The target was a response regulatory domain-containing protein from Novosphingobium.

Target sequence: MSERKRVLVVDDEMLVAMMLEDMLDDLGYQVVGPAASLKQAMDLAQSEALDCAILDLNLGQGVVSTPVAELLRERGVPFLLATGYGASAETDRLGHAGLLGKPFSTSDVENALKATLG

Starting minibinder sequence: DDEREEAQLEMFELYIANIAESKNPKEARKKAERFLDKFRDRFPGENGERGEKLIKLFEAYTKILKERMKENQ

Computed backbone of the complex, before any changes:
């Protein structure tokens, strides 16, 4: 009997969040969230049982999801960064398990999650 | 910002194309319809022009999928 891995999704772009929900559901994961705001993301990252997360670093209007990444690290929850930018010294310091470059496909998500969760 | 919107639209087009290429058109149609329902529910306060363009694009792909299902019968 297998249980679905629980994946937090944090992205303020509603269309991307919706596409991620569908992609993760197709791949057999359970979506937590999606959270579009830093407050909601922090609440879920603190309160929910999570196996992984996919975070957009830029939440719009100068808000970044860095505090969520730091909280997930403290909890030992690996996370992927979904970004339109490439790797940077700042993103590397967050301790992410991998990057999802936008635009990404279901196959990209599948490969990244398999690499992260085994 | 315009770069974020362009990337979002590009992802949407890629997502729609993957649905349209599905070898299981009945399941692809169900997914497209569920996505559109969620989109309408979550976009009540969004800008009408951009939202309408996305809905029209999605509905066009859904119509194509429905026609493929009929032709496969």
């Amino acid at each position: 009997m297998s249980e679905r891995k629980r994946v937090l999704v944090v992205d303020d772009e509603m269309l991307v969040a919706m596409m991620l929900e569908d992609m993760l559901d197709d791949l057999g994961y359970q979506v937590v969230g999606p959270a579009a705001s830093l407050k909601q993301a922090m609440d879920l990252a603190q309160s929910e049982a999570l196996d992984c997360a996919i975070l957009d670093l830029n939440l719009g209007q100068g808000v970044v999801s860095t505090p969520v990444a730091e909280l997930l690290r403290e909890r030992g929850v690996p996370f992927l960064l979904a970004t339109g930018y490439g790797a940077s010294a700042e993103t590397d310091r967050l301790g992410h398990a991998g990057l999802l470059g936008k635009p990404f496909s279901t196959s990209d998500v599948e490969n990244a999650l398999k690499a992260t969760l085994g | 910002d315009d770069e974020r919107e362009e990337a979002q639209l590009e992802m949407f087009e890629l997502y729609i194309a993957n649905i349209a290429e599905s070898k299981n058109p009945k399941e692809a149609r169900k997914k497209a319809e569920r996505f559109l329902d969620k989109f309408r529910d979550r976009f009540p306060g969004e800008n009408g022009e951009r939202g309408e363009k996305l809905i029209k694009l999605f509905e066009a792909y859904t119509k194509i999928l429905k026609e493929r299902m009929k032709e496969n019968q």

Every structure and binding outcome described here was computed, and none was measured.

## Design 1: A17E and S22K

The binder with A17E and S22K was predicted to outbind the starting design, and it became the running best. Neither position 17, in helix 1, nor position 22, in a loop, held a steady target contact before or after. Elsewhere, binder Gln8 traded packing on target Leu15 and Val16 for a hydrogen bond to Glu13, binder Leu14 reached target Phe104, and binder Leu57 replaced Leu54 against target Leu15. Any benefit was presumably indirect.

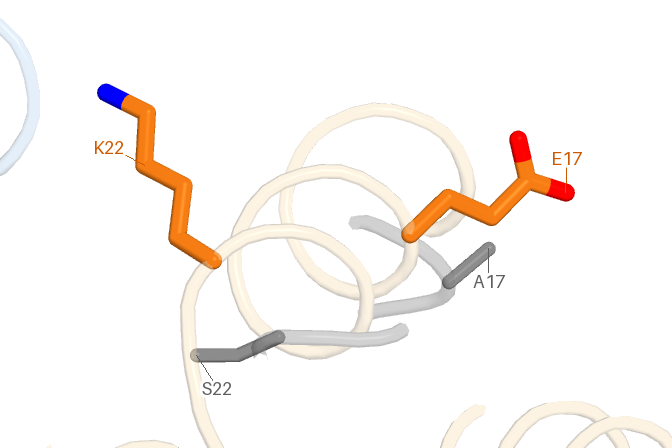
S22K and A17E, with old side chains in gray and new ones in orange; target residues, otherwise blue, are too distant to appear. Throughout, dashed lines are the polar contacts of just the one model drawn; some don't hold up in repeat predictions, and the text doesn't count them.

## Design 2: F12R and F35L

Modelling suggested that F12R and F35L may render the binder far less potent at binding than the running best, and both were dropped. Binder Phe12 in helix 1 and Phe35 in helix 2 had rested on target Leu15 and Met19, with Phe35 also covering Met18. The variant could not be placed reliably on the target. A charge and a smaller side chain probably suited this nonpolar patch poorly.

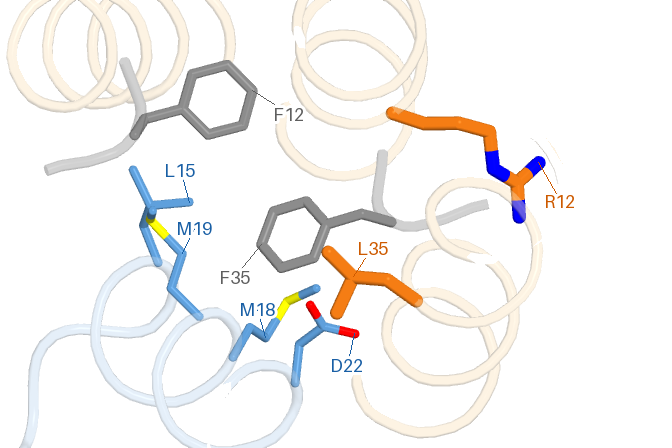
F35L and F12R beside target Leu15, Met18, Met19 and Asp22.

## Design 3: Y15F and F39V

In a word, the prediction for Y15F with F39V was "better", and both were carried forward. Binder Phe15 kept the tyrosine's packing against target Met19, Asp22 and Met23 without its hydrogen bond to Asp22, suggesting that the hydroxyl was dispensable. In helix 2, Val39 retained target Met18 but lost Met14 and Leu15, while binder Arg42 lost its salt bridge to target Glu21. These losses did not explain the gain.

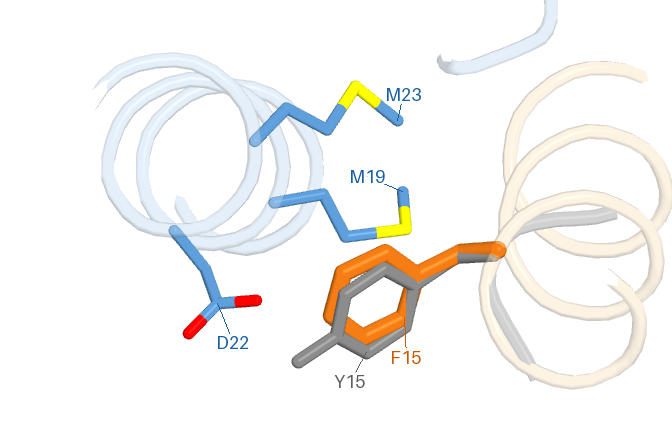
Y15F beside target Met19, Asp22 and Met23.

## Design 4: R4S and K31R

The binder with R4S and K31R was predicted to underperform the running best and was set aside. Arg4, early in helix 1, had formed salt bridges with target Asp12, Glu13 and Asp56, whereas serine only grazed Glu13. In helix 2, Arg31 preserved the lysine's bridges to target Asp22 and Asp26 and added packing on Asp26. Leaving the first acidic cluster unpaired was the likelier cost.

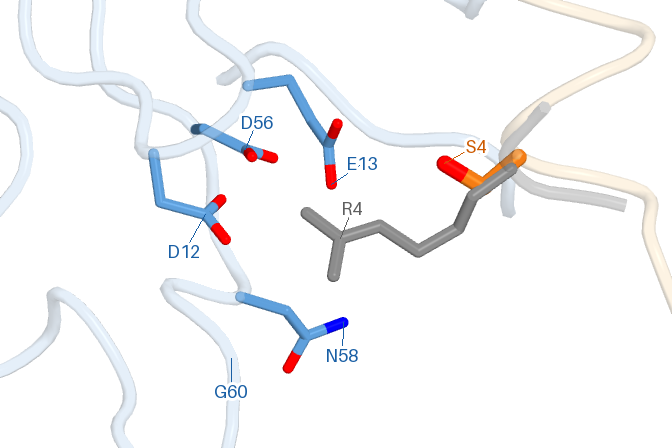
R4S beside target Asp12, Glu13, Asp56, Asn58 and Gly60.

## Design 5: A7I, K31R and L54F

A7I, K31R and L54F were predicted to make the binder more potent at binding than the running best, and all were kept. Binder Ala7 had scarcely reached target Pro103, but the larger isoleucine lay against both Lys102 and Pro103. Binder Arg31 again added packing on target Asp26, which also gained a salt bridge from binder Lys22. Position 54, in helix 3, remained without a stable contact. Fuller packing plausibly helped, although no swap was isolated.

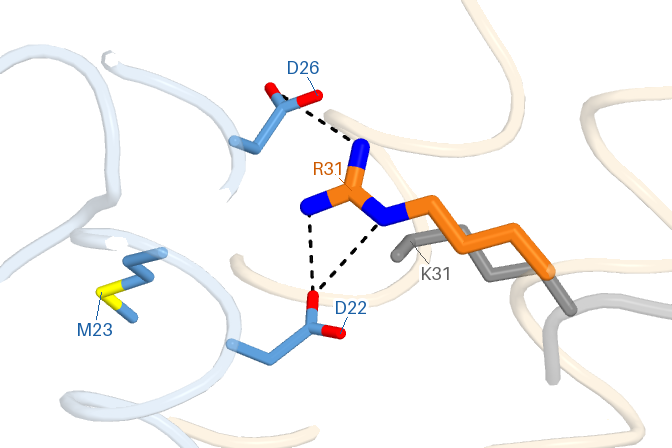
K31R beside target Asp22, Met23 and Asp26.

## Design 6: I16L and I64E

For I16L with I64E, the computed verdict was "far worse", so the running best stood. Neither position, in helices 1 and 3 respectively, engaged the target before or after. Target Leu15 gained binder Phe12 and Phe54 and lost binder Leu57, which hardly explained so large a decline. The swaps may instead have disturbed packing among the binder's own helices.

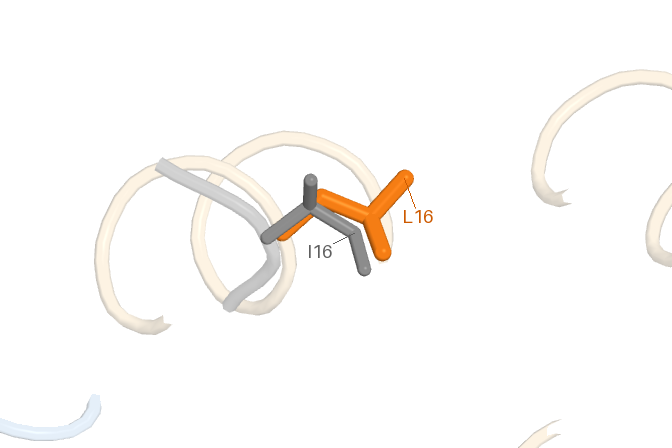
I16L, with no target residue near enough to show.

## Design 7: R31F and F43W

The binder with R31F and F43W fell short of the running best in predicted binding and was discarded. Binder Phe31 leaned on target Asp22 but could not reproduce the arginine's salt bridges to Asp22 and Asp26. In a binder loop, Trp43 met target Met14 just as phenylalanine had. The lost charge pairing was the more apparent explanation.

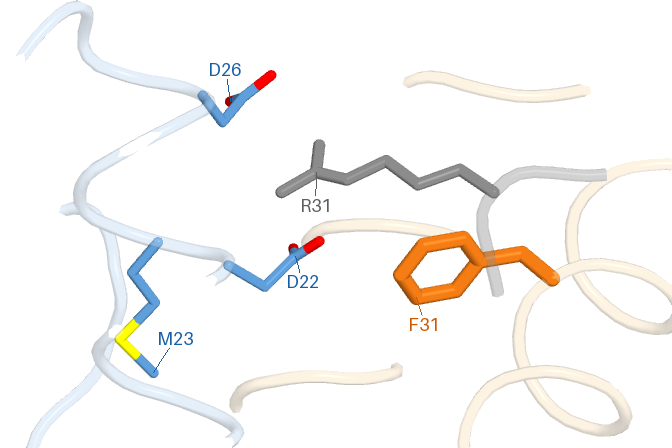
R31F beside target Asp22, Met23 and Asp26.

## Design 8: Q8R and R31Y

Q8R and R31Y were expected to leave the binder far less potent at binding than the running best, and neither was retained. Binder Arg8 replaced a hydrogen bond to target Glu13 with a salt bridge, while Tyr31 offered only a hydrogen bond to target Asp22. Binder Asn18 gained a hydrogen bond to target Thr106, but binder Ile7 lost target Pro103. The gains apparently could not offset these losses, notably the salt bridges at position 31.

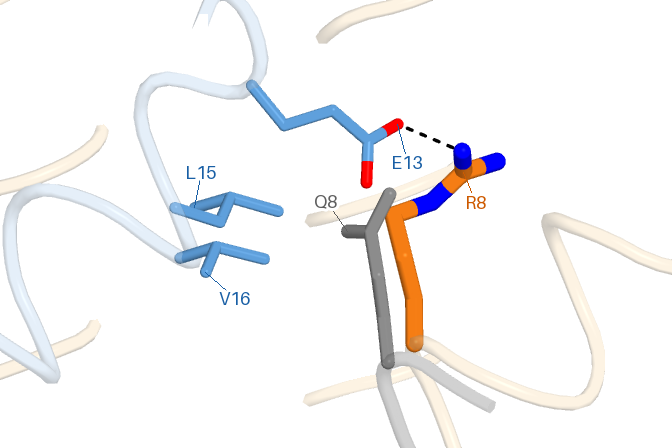
Q8R beside target Glu13, Leu15 and Val16.

## Design 9: M11K and V39I

The prediction for M11K with V39I came down to "far worse", and both were dropped. Binder Met11 had nestled among target Val16, Met19, Lys102, Pro103 and Phe104, and binder Val39 had touched target Met18. No dependable binding arrangement emerged for the variant. Placing a charge in a largely nonpolar pocket, beside a target lysine, was probably more damaging than slightly enlarging the valine.

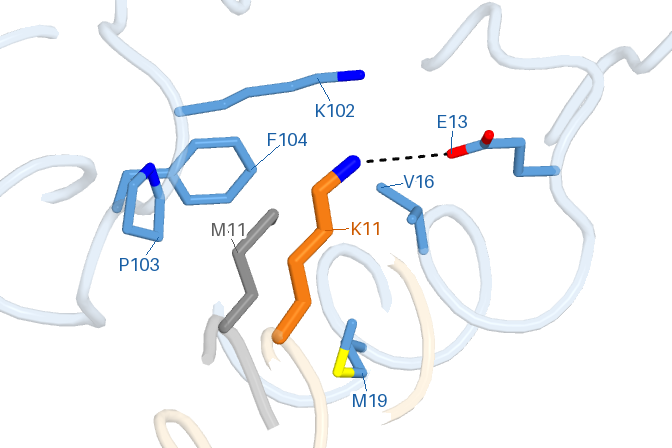
M11K beside target Glu13, Val16, Met19, Lys102, Pro103 and Phe104.

## Design 10: F12L, E21R and L65V

The binder with F12L, E21R and L65V was predicted to underperform the running best by a wide margin and went no further. Binder Leu12 still contacted target Met19, while positions 21 and 65 had no lasting contact in either form. Target Leu15 exchanged binder Leu57 for Val39. These modest shifts left the decline unexplained, though the missing ring or looser internal packing may have contributed.

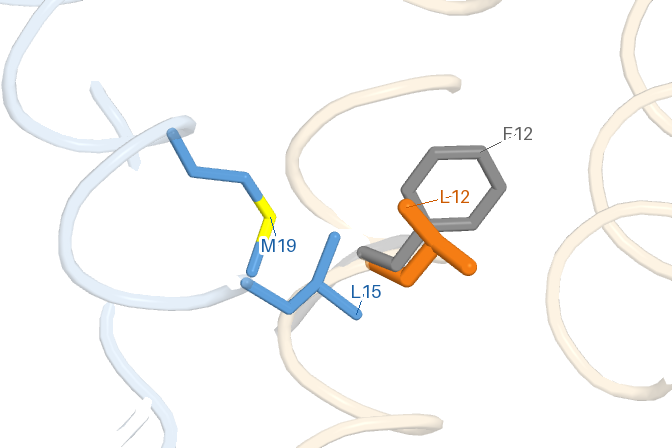
F12L beside target Leu15 and Met19.

## Design 11: I7L and K38Q

As modelled, I7L and K38Q made binding less potent than in the running best, which was retained. Binder Leu7 merely brushed target Lys102 and Pro103, where isoleucine had packed. Position 38, in helix 2, only skimmed target Met18 with either side chain. Since leucine and isoleucine are isomers, shape may have mattered at position 7 beyond size alone.

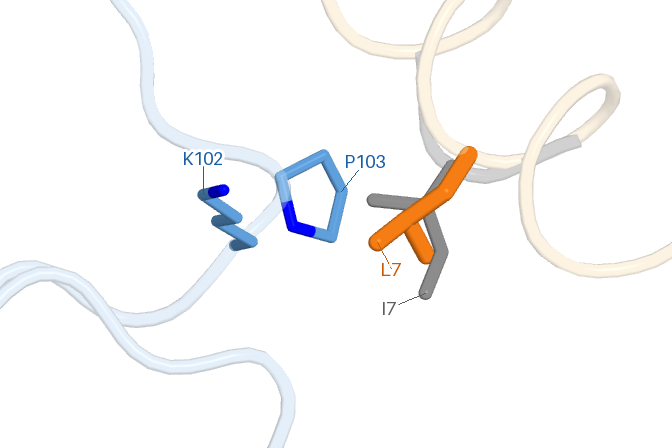
I7L beside target Lys102 and Pro103.

## Design 12: Q8V and L14A

One word, applied to Q8V with L14A, summed up the prediction: "worse". Neither swap was kept. Binder Val8 lay against target Glu13 and Leu15 but lacked the glutamine's hydrogen bond, and the short Ala14 gave up the leucine's contacts with target Pro103 and Ser105. Binder Arg4 and Met11 also lost packing on target Glu13 and Met19, respectively, suggesting a looser seat for helix 1.

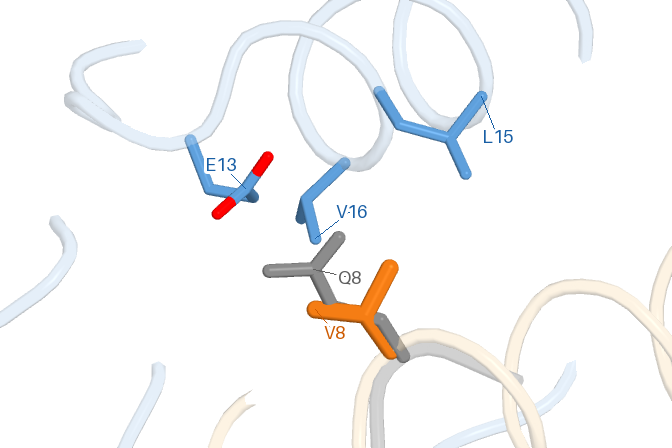
Q8V beside target Glu13, Leu15 and Val16.

## Design 13: E10M and L57Y

The binder with E10M and L57Y was predicted to roughly match the running best and did not replace it. Binder Met10 kept the contact with target Pro103, as did Tyr57 with target Leu15. That leucine gained binder Val39, Phe43 and Lys53 but lost Phe35, while target Met14 and Met18 also lost packing. The changes may simply have balanced.

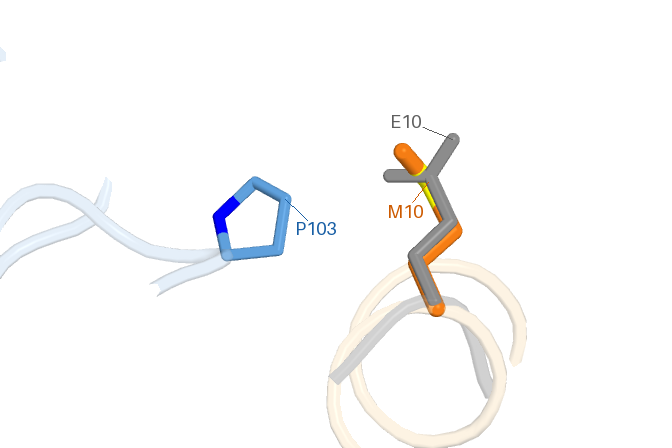
E10M beside target Pro103.

## Design 14: E10D and R42W

The computation indicated that E10D and R42W may weaken binding relative to the running best, and both were discarded. Binder Asp10 still met target Pro103, and Trp42, in helix 2, still covered target Met14 and Met18. However, binder Val39 and Phe43 lost their hold on these methionines, perhaps displaced by the bulky indole.

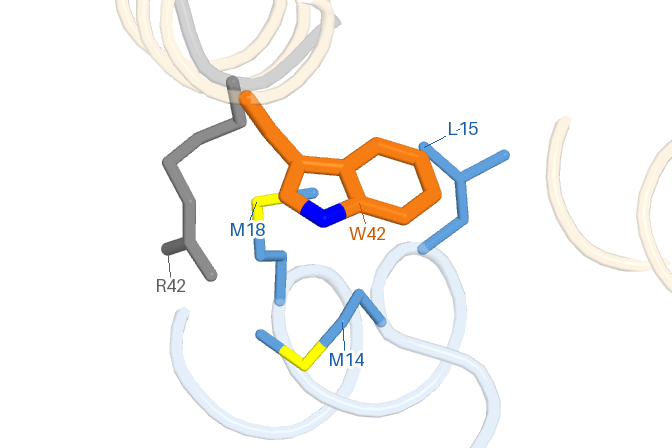
R42W beside target Met14, Leu15 and Met18.

## Design 15: D2S and L36M

For D2S with L36M, the predicted outcome was, in a word, "better", and this design became the running best. Neither position, in helices 1 and 2 respectively, contacted the target consistently before or after. Binder Phe12 did regain packing on target Leu15, possibly through a small adjustment of the helices.

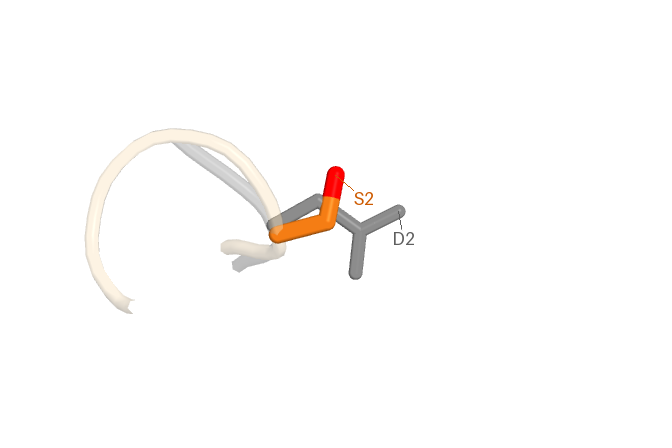
D2S, with no target residue close enough to appear.

## Design 16: N47G and Y61K

The binder with N47G and Y61K was predicted to trail far behind the running best and was set aside. Neither site had a steady target contact in either form. Binder Phe54 and Phe58 replaced Phe12 and Leu57 on target Leu15, binder Leu14 gained target Pro103, and binder Phe35 lost target Asp22. A flexible glycine in the loop, or a charge replacing a ring in helix 3, may have unsettled the fold.

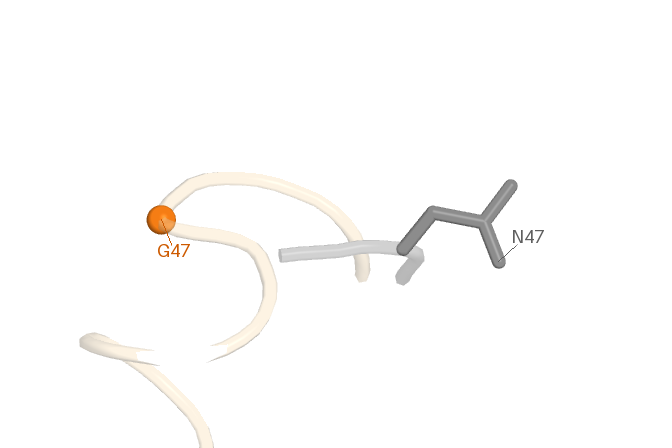
N47G, with the old binder overlaid on the new pose and no target residue near enough to draw.

## The final design and the target's preferences

Design 15 was the best overall and was predicted to bind far better than the start. It carried D2S, A7I, Y15F, A17E, S22K, K31R, L36M, F39V and L54F.

Final sequence: DSEREEIQLEMFELFIENIAEKKNPKEARKRAERFMDKVRDRFPGENGERGEKFIKLFEAYTKILKERMKENQ

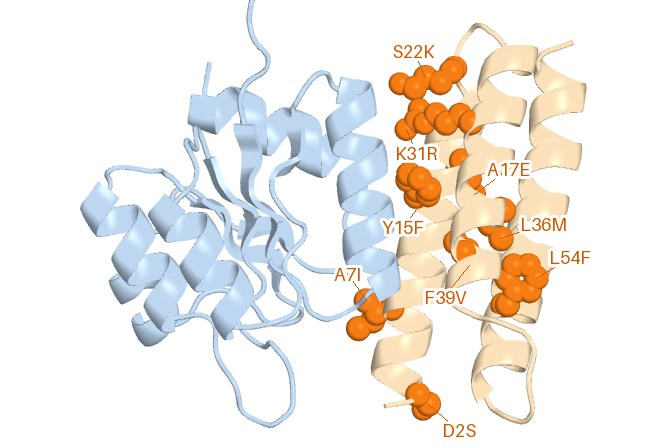
The final complex, with the target pale blue, the binder pale orange and side chains that differ from the start as orange spheres.

The predictions favored a nonpolar center flanked by positive charges, although swaps always came in groups and individual roles remain inferred. At the center, binder Met11 sat among target Val16, Lys102, Pro103 and Phe104, while the binder's aromatic Phe12, Phe15 and Phe35 covered target Leu15, Met18, Met19 and Met23. Isoleucine suited binder position 7, supported by a hydrogen-bonding Gln8 and a nonpolar Leu14. On the flanks, binder Arg4 paired with target Asp12 and Glu13, Arg31 with target Asp22 and Asp26, and Lys22 with target Asp26.

The predictions disfavored designs that put charge at binder positions 11 or 12, removed it from 4 or 31, or placed tryptophan at 42. Designs altering binder Ile16, Tyr61, Ile64 or Leu65 also fared poorly, suggesting that residues away from the interface deserve as much care as those facing the target.